The target is a DUF4375 domain-containing protein.

Target sequence: MEHTTRRITLTAVDVRRSATDGDLWEVMEPMHFTGNFYADGALYERSLAEFTVFQRMLFAMNWMESEVCNGGFDQFLGNSTGMVWADAYAGFTAIGDRDTVDILDAVGTWYGGEPAKDRKARRQRLQQLRETDAHGLLEELDSRFYSDELLADREEKQRAWVKNNAGQFTFDGEIPSYG

Starting minibinder: MKDELFSWASVVNGIQAGTFVFTEDGDFEMEFNDELDIDDPTLTRRERLLLKRSRQFKDVLLYHYDVFFKQ

Here is the predicted structure of the unmutated complex.
Amino acid sequence: MEHTTRRITLTAVDVRRSATDGDLWEVMEPMHFTGNFYADGALYERSLAEFTVFQRMLFAMNWMESEVCNGGFDQFLGNSTGMVWADAYAGFTAIGDRDTVDILDAVGTWYGGEPAKDRKARRQRLQQLRETDAHGLLEELDSRFYSDELLADREEKQRAWVKNNAGQFTFDGEIPSYG
Amino acid sequence: MKDELFSWASVVNGIQAGTFVFTEDGDFEMEFNDELDIDDPTLTRRERLLLKRSRQFKDVLLYHYDVFFKQ
């Protein structure tokens, strides 16, 4: 499908408005088009180099939440998106989401340490863990992660954090548009 | 490449948000289930998120496919 481009300008006022009354997707959409986690960590870093560390953390938290809600930590760790783990962990720490950080610490312990940036390594480790029947704990951590209570609390914290740091989320540029 | 694209073509948790379709021209499309209402009060927050993300990620994943993989 062919695409055109559209101009997006997000001032600090626009960012605060989105965080208060709008959809945080409006703040993170540009990063979603350019972020490239399909190869290695160096490409990932370069693909997001134009963005602040705050924008990267919001982008990463969004991918982790989306993937875990869709197919659990098994999907997240097994897909290319697992590369965003460190940025997401930093994001949940920065917004003060202790419950989510505790869940991520437990996932890391289950996995055997910080998940590797290399996707092949993560998939090999997941296969080993499946063979030892350790998957039941991961399902419990999934359920906690996407409980209605934690999803709501997390969104509230993300909105407050974005609002309080609005100058870090500005953007002025073109993004793809599929009419 | 396909794994990431197809993860979001269908809802794992019982909400069928859409499917992948390869067209006769060899292109790739995502068809969404427009019967699902994001404002349905019976949806959990997880279900609402999945429905919303399926729609939001459509353009992103099509762009990734076109720019990062299809050459």
């Amino acid at each position: 499908m062919e695409h055109t481009t559209r101009r997006i300008t997000l001032t600090a006022v626009d960012v605060r408005r989105s965080a208060t009354d709008g959809d945080l997707w409006e703040v993170m959409e540009p990063m979603h088009f350019t972020g490239n986690f399909y190869a290695d960590g160096a490409l990932y870093e370069r693909s997001l180099a134009e963005f602040t560390v705050f924008q990267r953390m919001l982008f990463a938290m969004n991918w982790m939440e989306s993937e875990v809600c869709n197919g659990g930590f098994d999907q997240f760790l097994g897909n290319s998106t697992g590369m965003v783990w460190a940025d997401a962990y930093a994001g949940f720490t920065a917004i003060g989401d202790r419950d989510t950080v505790d869940i991520l610490d437990a996932v890391g312990t289950w996995y055997g340490g910080e998940p590797a940036k290399d996707r092949k390594a993560r998939r090999q480790r997941l296969q080993q863990l499946r063979e030892t029947d350790a998957h039941g704990l991961l399902e419990e951590l999934d359920s906690r992660f996407y409980s209605d209570e934690l999803l709501a609390d997390r969104e509230e914290k993300q909105r407050a954090w974005v609002k309080n740091n609005a100058g870090q989320f500005t953007f002025d540029g073109e993004i793809p548009s599929y009419g | 490449m396909k794994d990431e694209l197809f993860s979001w073509a269908s809802v794992v948790n019982g909400i069928q948000a859409g499917t992948f379709v390869f067209t006769e021209d060899g292109d790739f499309e995502m068809e969404f289930n427009d019967e699902l209402d994001i404002d349905d009060p019976t949806l959990t927050r997880r279900e609402r998120l999945l429905l919303k993300r399926s729609r939001q990620f459509k353009d992103v994943l099509l762009y990734h496919y076109d720019v990062f993989f299809k050459q």

Nothing here is measured: all structures and effects on binding are computed predictions.

## Candidate 1

Problem: Binder Trp8 has no steady target contact, while Tyr63 rests against target His3, Phe33, Pro176 and Tyr178. Does W8A+Y63S hurt or help binding?

Solution: Neither, by prediction, so the starting design remains the baseline. Ser63 keeps only target Phe33, while binder Leu5 gains a backbone hydrogen bond with target Ser80, perhaps offsetting the loss.

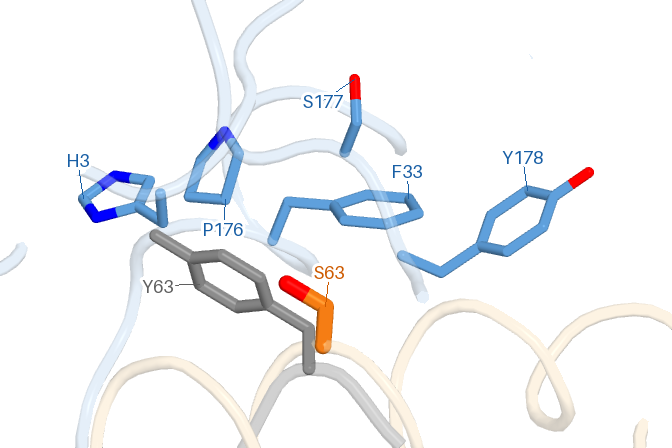
Y63S near target His3, Phe33 and Tyr178, with the old side chain gray, the new orange and target residues blue. Only one of the repeated predictions is pictured each time, with dashes for its possible hydrogen bonds; a bond that most other predictions lack is treated as absent in the text.

## Candidate 2

Problem: Binder Glu4 touches target Tyr38, Phe57 sits among target Trp25, His32, Trp63 and Ser66, and Asp66 hydrogen-bonds to target Tyr178. What does E4P+F57L+D66E do to the strength of the complex?

Solution: Nothing notable is predicted. The smaller Leu57 reaches only target Trp63, but new hydrogen bonds from Glu66 to target His3 and from Pro4's backbone to target Arg119 may compensate.

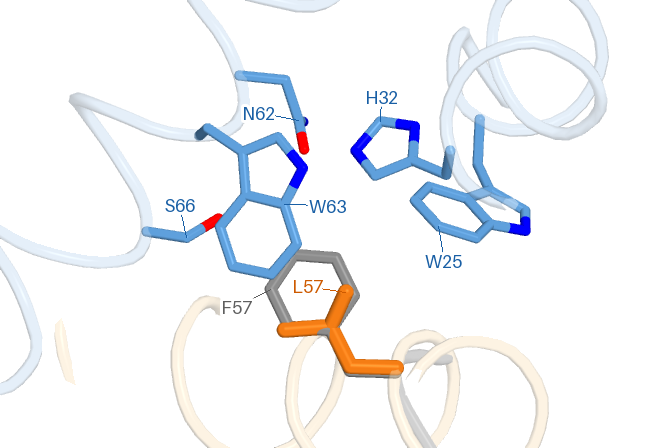
F57L among target Trp25, His32, Trp63 and Ser66.

## Candidate 3

Problem: Binder Asp3 grazes target Arg119, and Arg46 lies against target Cys69 and Tyr146, hydrogen-bonding to the cysteine's backbone. Which way does binding move with D3P+R46P?

Solution: Predicted binding stays about level. Pro3 has no steady partner. Pro46 loses the hydrogen bond but touches target Tyr146 and Leu151, plausible neighbors for a nonpolar ring.

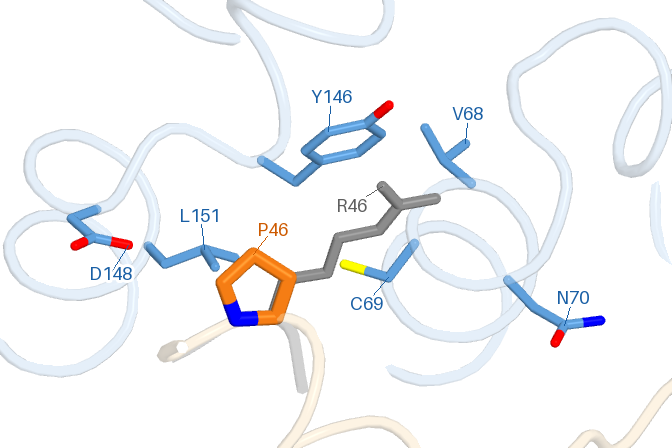
R46P near target Cys69, Tyr146 and Leu151.

## Candidate 4

Problem: Binder Trp8 lacks a steady partner, and Leu50 touches target Cys69 and Asn70. Might W8K+L50F make a weaker binder?

Solution: Not weaker, just about equivalent, as modelled. Lys8 meets target Asn70 and Gly71, while Phe50 keeps only Asn70, so gain and loss may cancel.

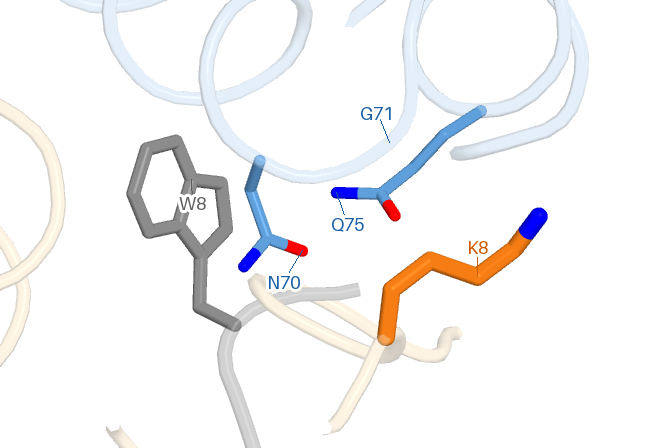
W8K near target Asn70, Gly71 and Gln75, with the old binder laid onto the new pose.

## Candidate 5

Problem: Binder Arg46 and Leu50 both touch target Cys69, while Val12 makes no lasting contact. Is V12A+R46Y+L50I an upgrade over the baseline?

Solution: No, it is a predicted sideways move. Tyr46 reproduces arginine's contacts with target Cys69 and Tyr146, suggesting that the charge is dispensable here. Ile50 keeps target Cys69 but loses Asn70.

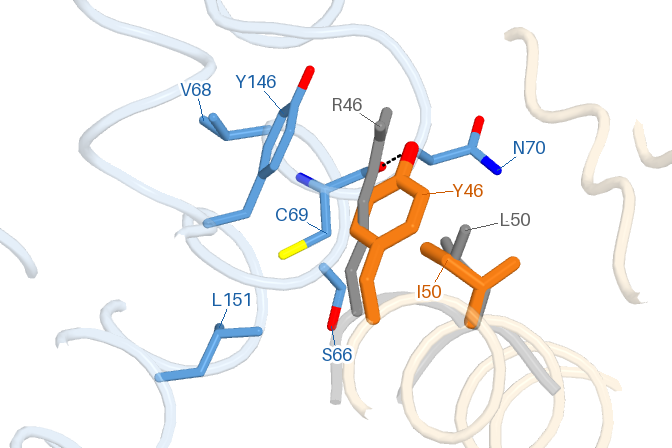
R46Y+L50I around target Cys69, Asn70 and Tyr146.

## Candidate 6

Problem: Binder Arg53 hydrogen-bonds to target Ser66, Leu62 touches target Met1 and Tyr178, and Asn13 has no steady partner. Does N13H+R53M+L62M hurt or help?

Solution: Neither, in the computed result. Both methionines preserve the packing, and the lost hydrogen bond seems to matter little in this baseline.

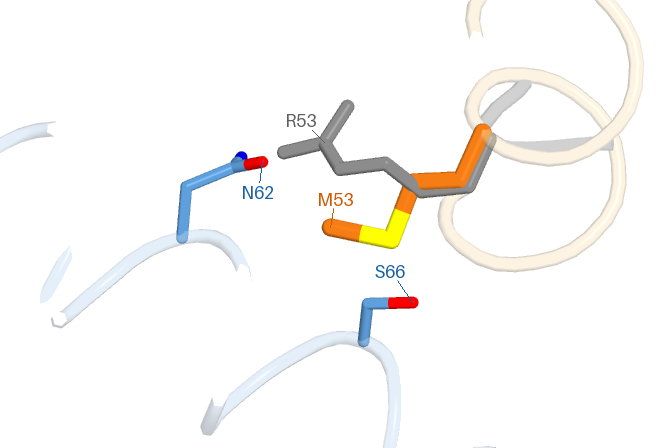
R53M beside target Asn62 and Ser66.

## Candidate 7

Problem: Binder Asp3 brushes target Arg119, and Arg53 bonds to target Ser66. What does D3E+R53I do to the complex?

Solution: Its predicted strength hardly changes. Glu3 finds no lasting partner, and Ile53 still lies against target Ser66, again suggesting that packing suffices at this stage.

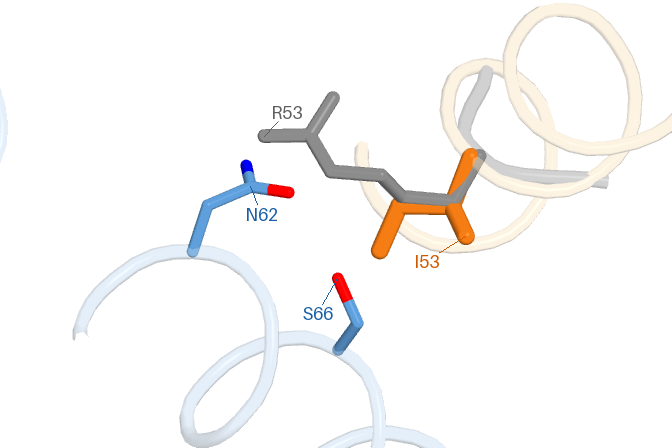
R53I beside target Asn62 and Ser66.

## Candidate 8

Problem: Binder Val12 has no steady contact, Arg53 bonds to target Ser66, and Asp59 touches target Phe33 and Tyr178. In which direction does V12F+R53F+D59E shift binding?

Solution: No clear shift is predicted. Phe53 rests on target Glu65 and Ser66. Glu59 retains aspartate's charge and partners, which probably explains why it is tolerated.

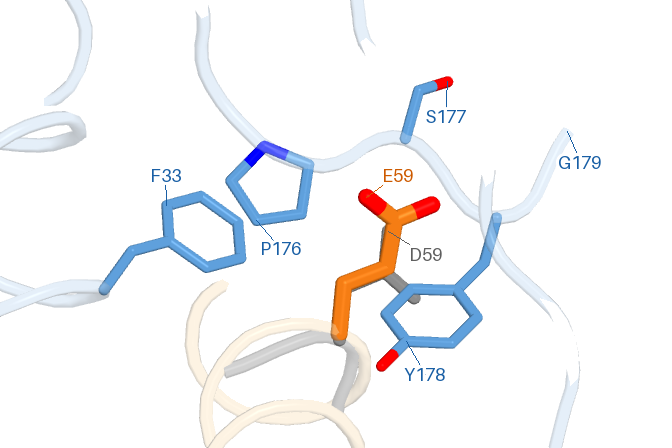
D59E near target Phe33 and Tyr178.

## Candidate 9

Problem: Binder Ser10 has no steady partner, and Phe68 lies against target Asn36 and Tyr38. Would S10V+F68Y make a weaker binder?

Solution: Not weaker; it is predicted to be stronger, and both edits enter the baseline. Tyr68 keeps the ring's packing and adds a hydrogen bond to the backbone of target Thr34, while Val10 grazes target Asn70. The new hydroxyl is a plausible cause, but contacts near the binder's N-terminus also change, and neither edit is tried alone.

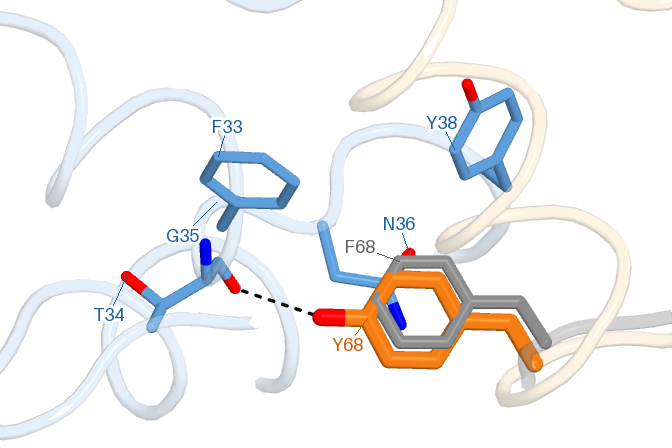
F68Y near target Thr34, Asn36 and Tyr38.

## Candidate 10

Problem: Binder Trp8 now touches target Ser66, Glu67 and Asn70. Binder Phe57 sits among target Trp25, His32, Trp63 and Ser66, and Leu62 meets target Tyr178. Is W8F+F57Y+L62Q an upgrade?

Solution: Yes, a predicted upgrade, and all three edits carry forward. Tyr57 keeps its packing and hydrogen-bonds to target Asn62 and Ser66. Phe8 loses target Glu67, and Gln62 adds target Met1. Tyrosine seems suited to an aromatic pocket with polar groups nearby, though the credit cannot be apportioned.

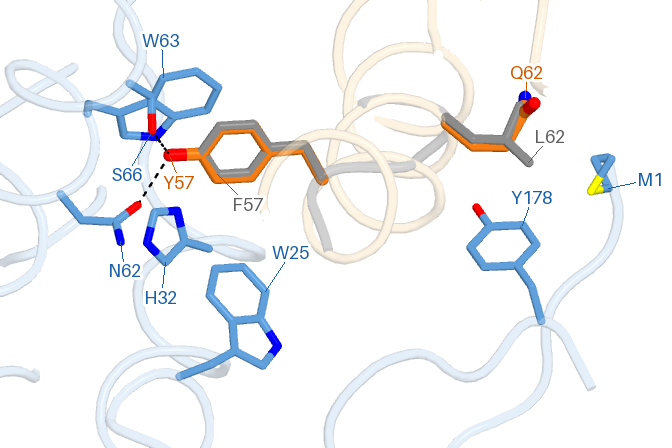
F57Y+L62Q with target Met1, Trp25, Asn62, Ser66 and Tyr178.

## Candidate 11

Problem: Binder Ser7's backbone bonds to target Asn79. Binder Arg53 now forms a salt bridge with target Glu65 and hydrogen bonds to target Ser66 and Asn62. Does S7R+R53Q hurt or help?

Solution: It hurts predicted binding greatly. Arg7 adds a backbone bond to target Gln75, but neutral Gln53 retains only target Ser66. Losing the salt bridge may be costly; the earlier, tolerated replacements had no such bridge to lose. S7R could also contribute.

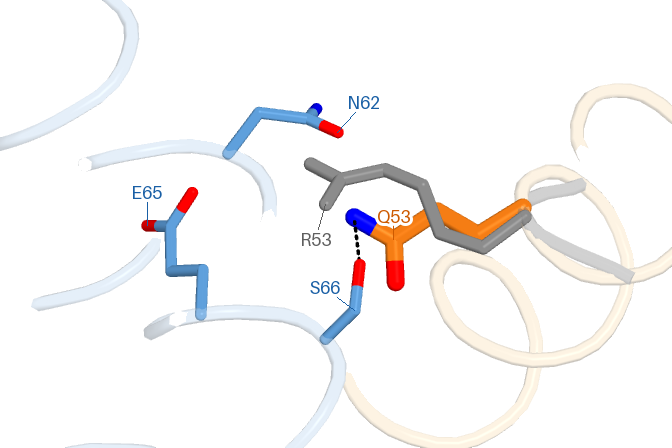
R53Q beside target Asn62, Glu65 and Ser66.

## Candidate 12

Problem: Binder Arg45 touches target Asp148, Leu151 and Ala152, Arg46 hydrogen-bonds to target Cys69 and Tyr146, and Leu61 meets target Trp63. What does R45F+R46V+L61W do to the complex?

Solution: It weakens it, as modelled. Phe45 loses target Ala152, Val46 merely touches target Tyr146, and Trp61 keeps its partner. Valine's side chain cannot replace arginine's hydrogen bonds, a likely part of the cost.

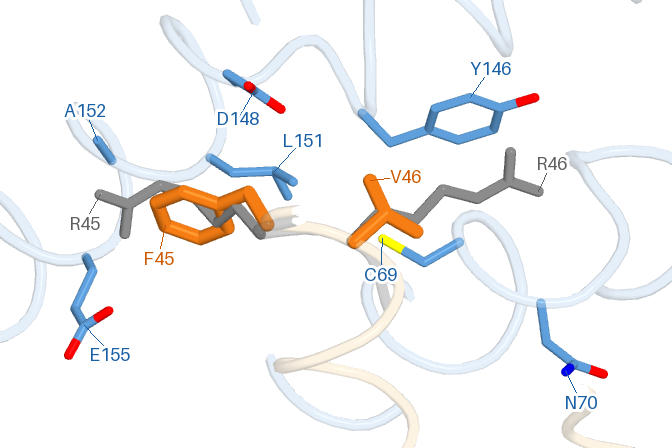
R45F+R46V near target Cys69, Tyr146, Asp148 and Leu151.

## Candidate 13

Problem: Binder Phe6 nestles among target Phe37, Tyr38, Trp63 and Thr81, and Asp66 bonds to target Met1 and Tyr178. Which way does binding move with F6Q+D66E?

Solution: Sharply downward, by prediction. Gln6 trades aromatic packing for hydrogen bonds to target Glu67, Ser80 and Thr81, while Glu66 swaps target Met1 for His3. The new bonds may not repay the ring's burial, but neither edit is isolated.

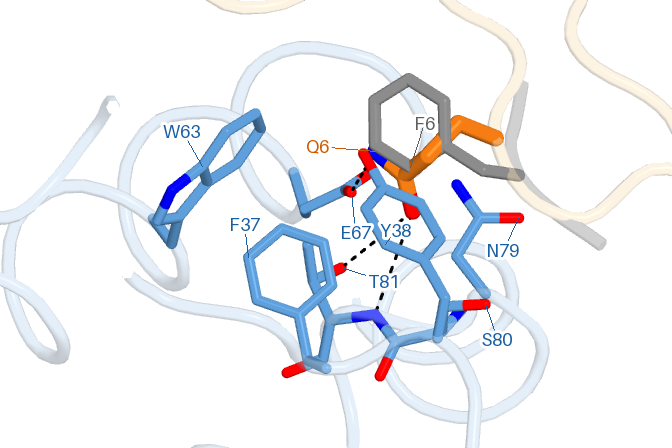
F6Q among target Phe37, Tyr38, Trp63, Glu67 and Thr81.

## Candidate 14

Problem: Binder Glu4's backbone bonds to target Arg119, and Tyr57 fills its aromatic pocket while bonding to target Asn62 and Ser66. Might E4P+Y57L make a weaker binder?

Solution: Yes, a weaker binder is predicted. Pro4 keeps the backbone bond, but Leu57 touches only target Trp63, and binder Arg53 loses its salt bridge. Leucine is tolerated in place of phenylalanine in candidate 2, so the loss may reflect tyrosine's polar network more than its ring.

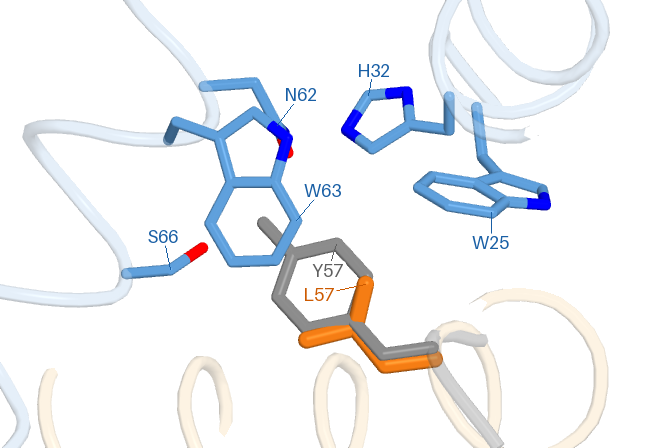
Y57L among target Trp25, His32, Asn62, Trp63 and Ser66.

## Candidate 15

Problem: Binder Leu50 touches target Cys69 and Asn70, and Asp66 bonds to target Met1 and Tyr178. Is L50I+D66E an upgrade?

Solution: No, it is a predicted downgrade. Both positions keep their partners, and Glu66 even adds target His3, so these contacts do not explain it. Elsewhere, binder Leu61 loses target Trp63, and binder His64 loses a bond to target Phe33, possibly reflecting a shifted helix.

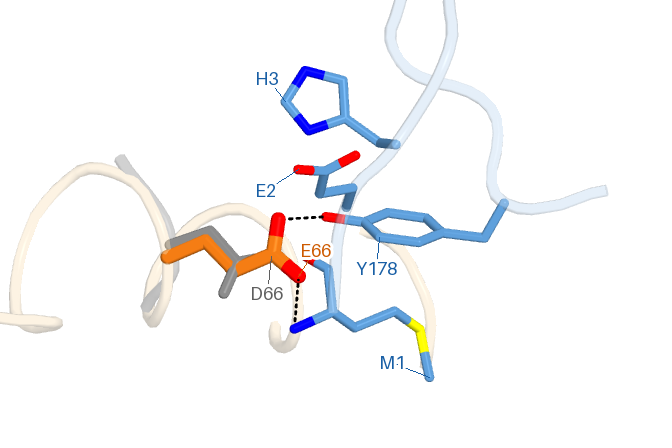
D66E near target Met1, His3 and Tyr178.

## Candidate 16

Problem: Binder Glu24 forms a salt bridge with target Arg119, and Asp59 touches target Phe33 and Tyr178. Does E24Q+D59Y hurt or help?

Solution: It is predicted to hurt badly. Uncharged Gln24 has no steady contact, and Tyr59 keeps only target Tyr178. The lost charge pair, a poorly fitting bulky ring, or both may be responsible.

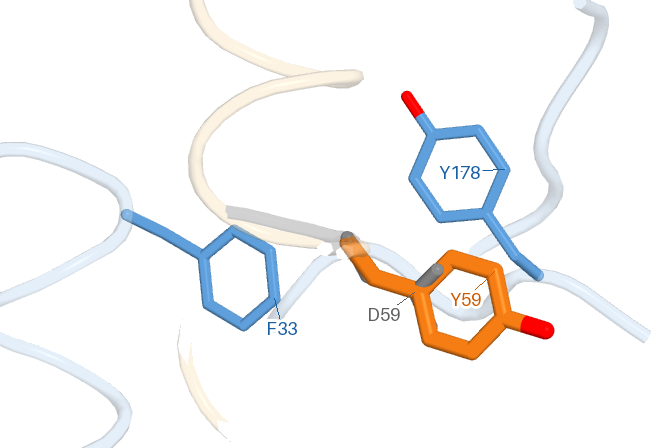
D59Y beside target Phe33 and Tyr178.

## Candidate 17

Problem: Binder Arg45 lies along target Asp148, Leu151 and Ala152, while Gln56 bonds to target Asp23 and touches target Trp25. What does R45E+Q56V do to the complex?

Solution: It lowers its computed strength. Glu45 retains only target Asp148, where like charges may repel. Val56 keeps target Trp25, but both its bond and binder Lys52's salt bridge to target Asp23 disappear, another plausible cost.

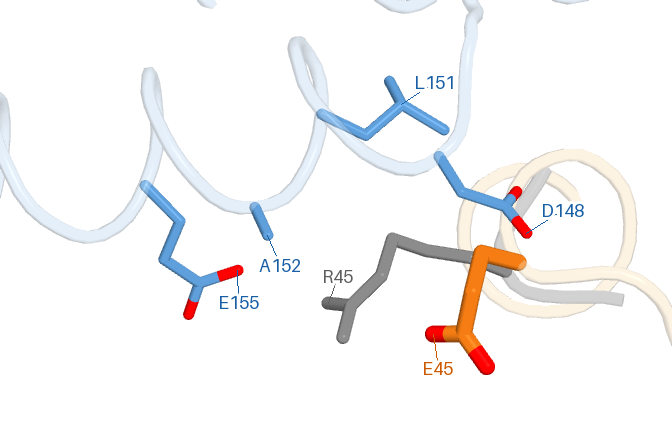
R45E near target Asp148, Leu151, Ala152 and Glu155.

## Candidate 18

Problem: Binder Leu5 touches target Tyr38, Ser80 and Arg119, Phe6 sits among target Phe37, Tyr38, Trp63 and Thr81, and Leu61 meets target Trp63. Which way does L5I+F6Q+L61Y move binding?

Solution: Neither way appreciably, by prediction, so the baseline stands. Ile5 keeps its backbone bonds to target Ser80, and Tyr61 keeps target Trp63. Gln6 bonds to target Glu67, Ser80 and Thr81 and this time retains target Tyr38. Losing the ring therefore need not be costly: candidate 13's drop probably depends on the accompanying edit.

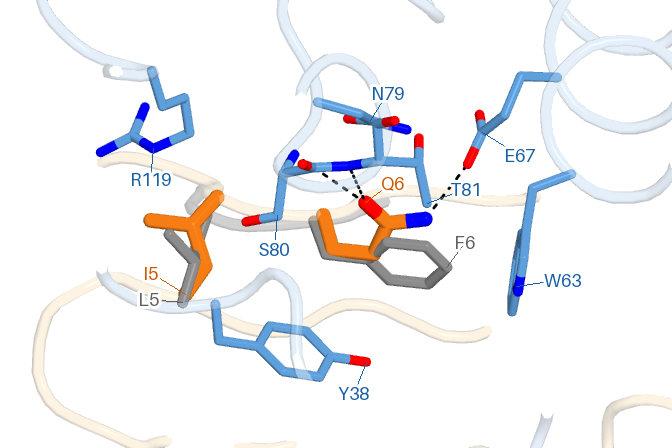
L5I+F6Q near target Tyr38, Glu67, Ser80 and Arg119.

## What the target wants

The best design is candidate 10, carrying W8F+S10V+F57Y+L62Q+F68Y. It is predicted to bind far better than the start, with a confidently modelled interface.

Final sequence: MKDELFSFAVVVNGIQAGTFVFTEDGDFEMEFNDELDIDDPTLTRRERLLLKRSRQYKDVLQYHYDVYFKQ

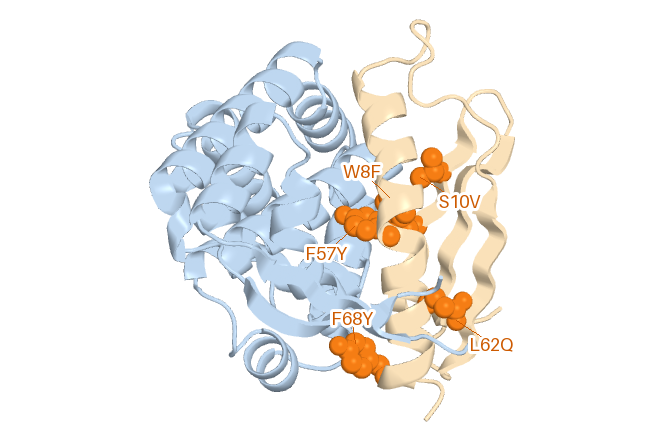
The final complex, with the target pale blue, the binder pale orange and side chains that differ from the start as orange spheres.

The predictions favor a binder helix whose rings both pack and hydrogen-bond: Tyr57 in the pocket by target Trp25, Asn62 and Ser66, and Tyr68 by target Thr34 and Tyr38, although each arrives with other edits. Between them, binder Val60, Tyr63 and His64 cover the surface around target Phe33. On the binder's strand, Leu5, Ser7 and Ala9 supply backbone bonds, while Phe6 and Phe8 add packing.

They also favor keeping the binder's polar partnerships: Arg53 with target Glu65, Glu24 with target Arg119, Lys52 and Gln56 with target Asp23, and Arg46 with target Cys69 and Tyr146. An acidic side chain appears to suit binder position 59, and the short aspartate position 66.

Judging from combined edits, the predictions discourage breaking those partnerships, or giving the binder leucine at 57, a bulky ring at 59 or an acid at 45. They also suggest that a position which tolerates change in one baseline, as 53 does at first, may stop doing so once it gains contacts.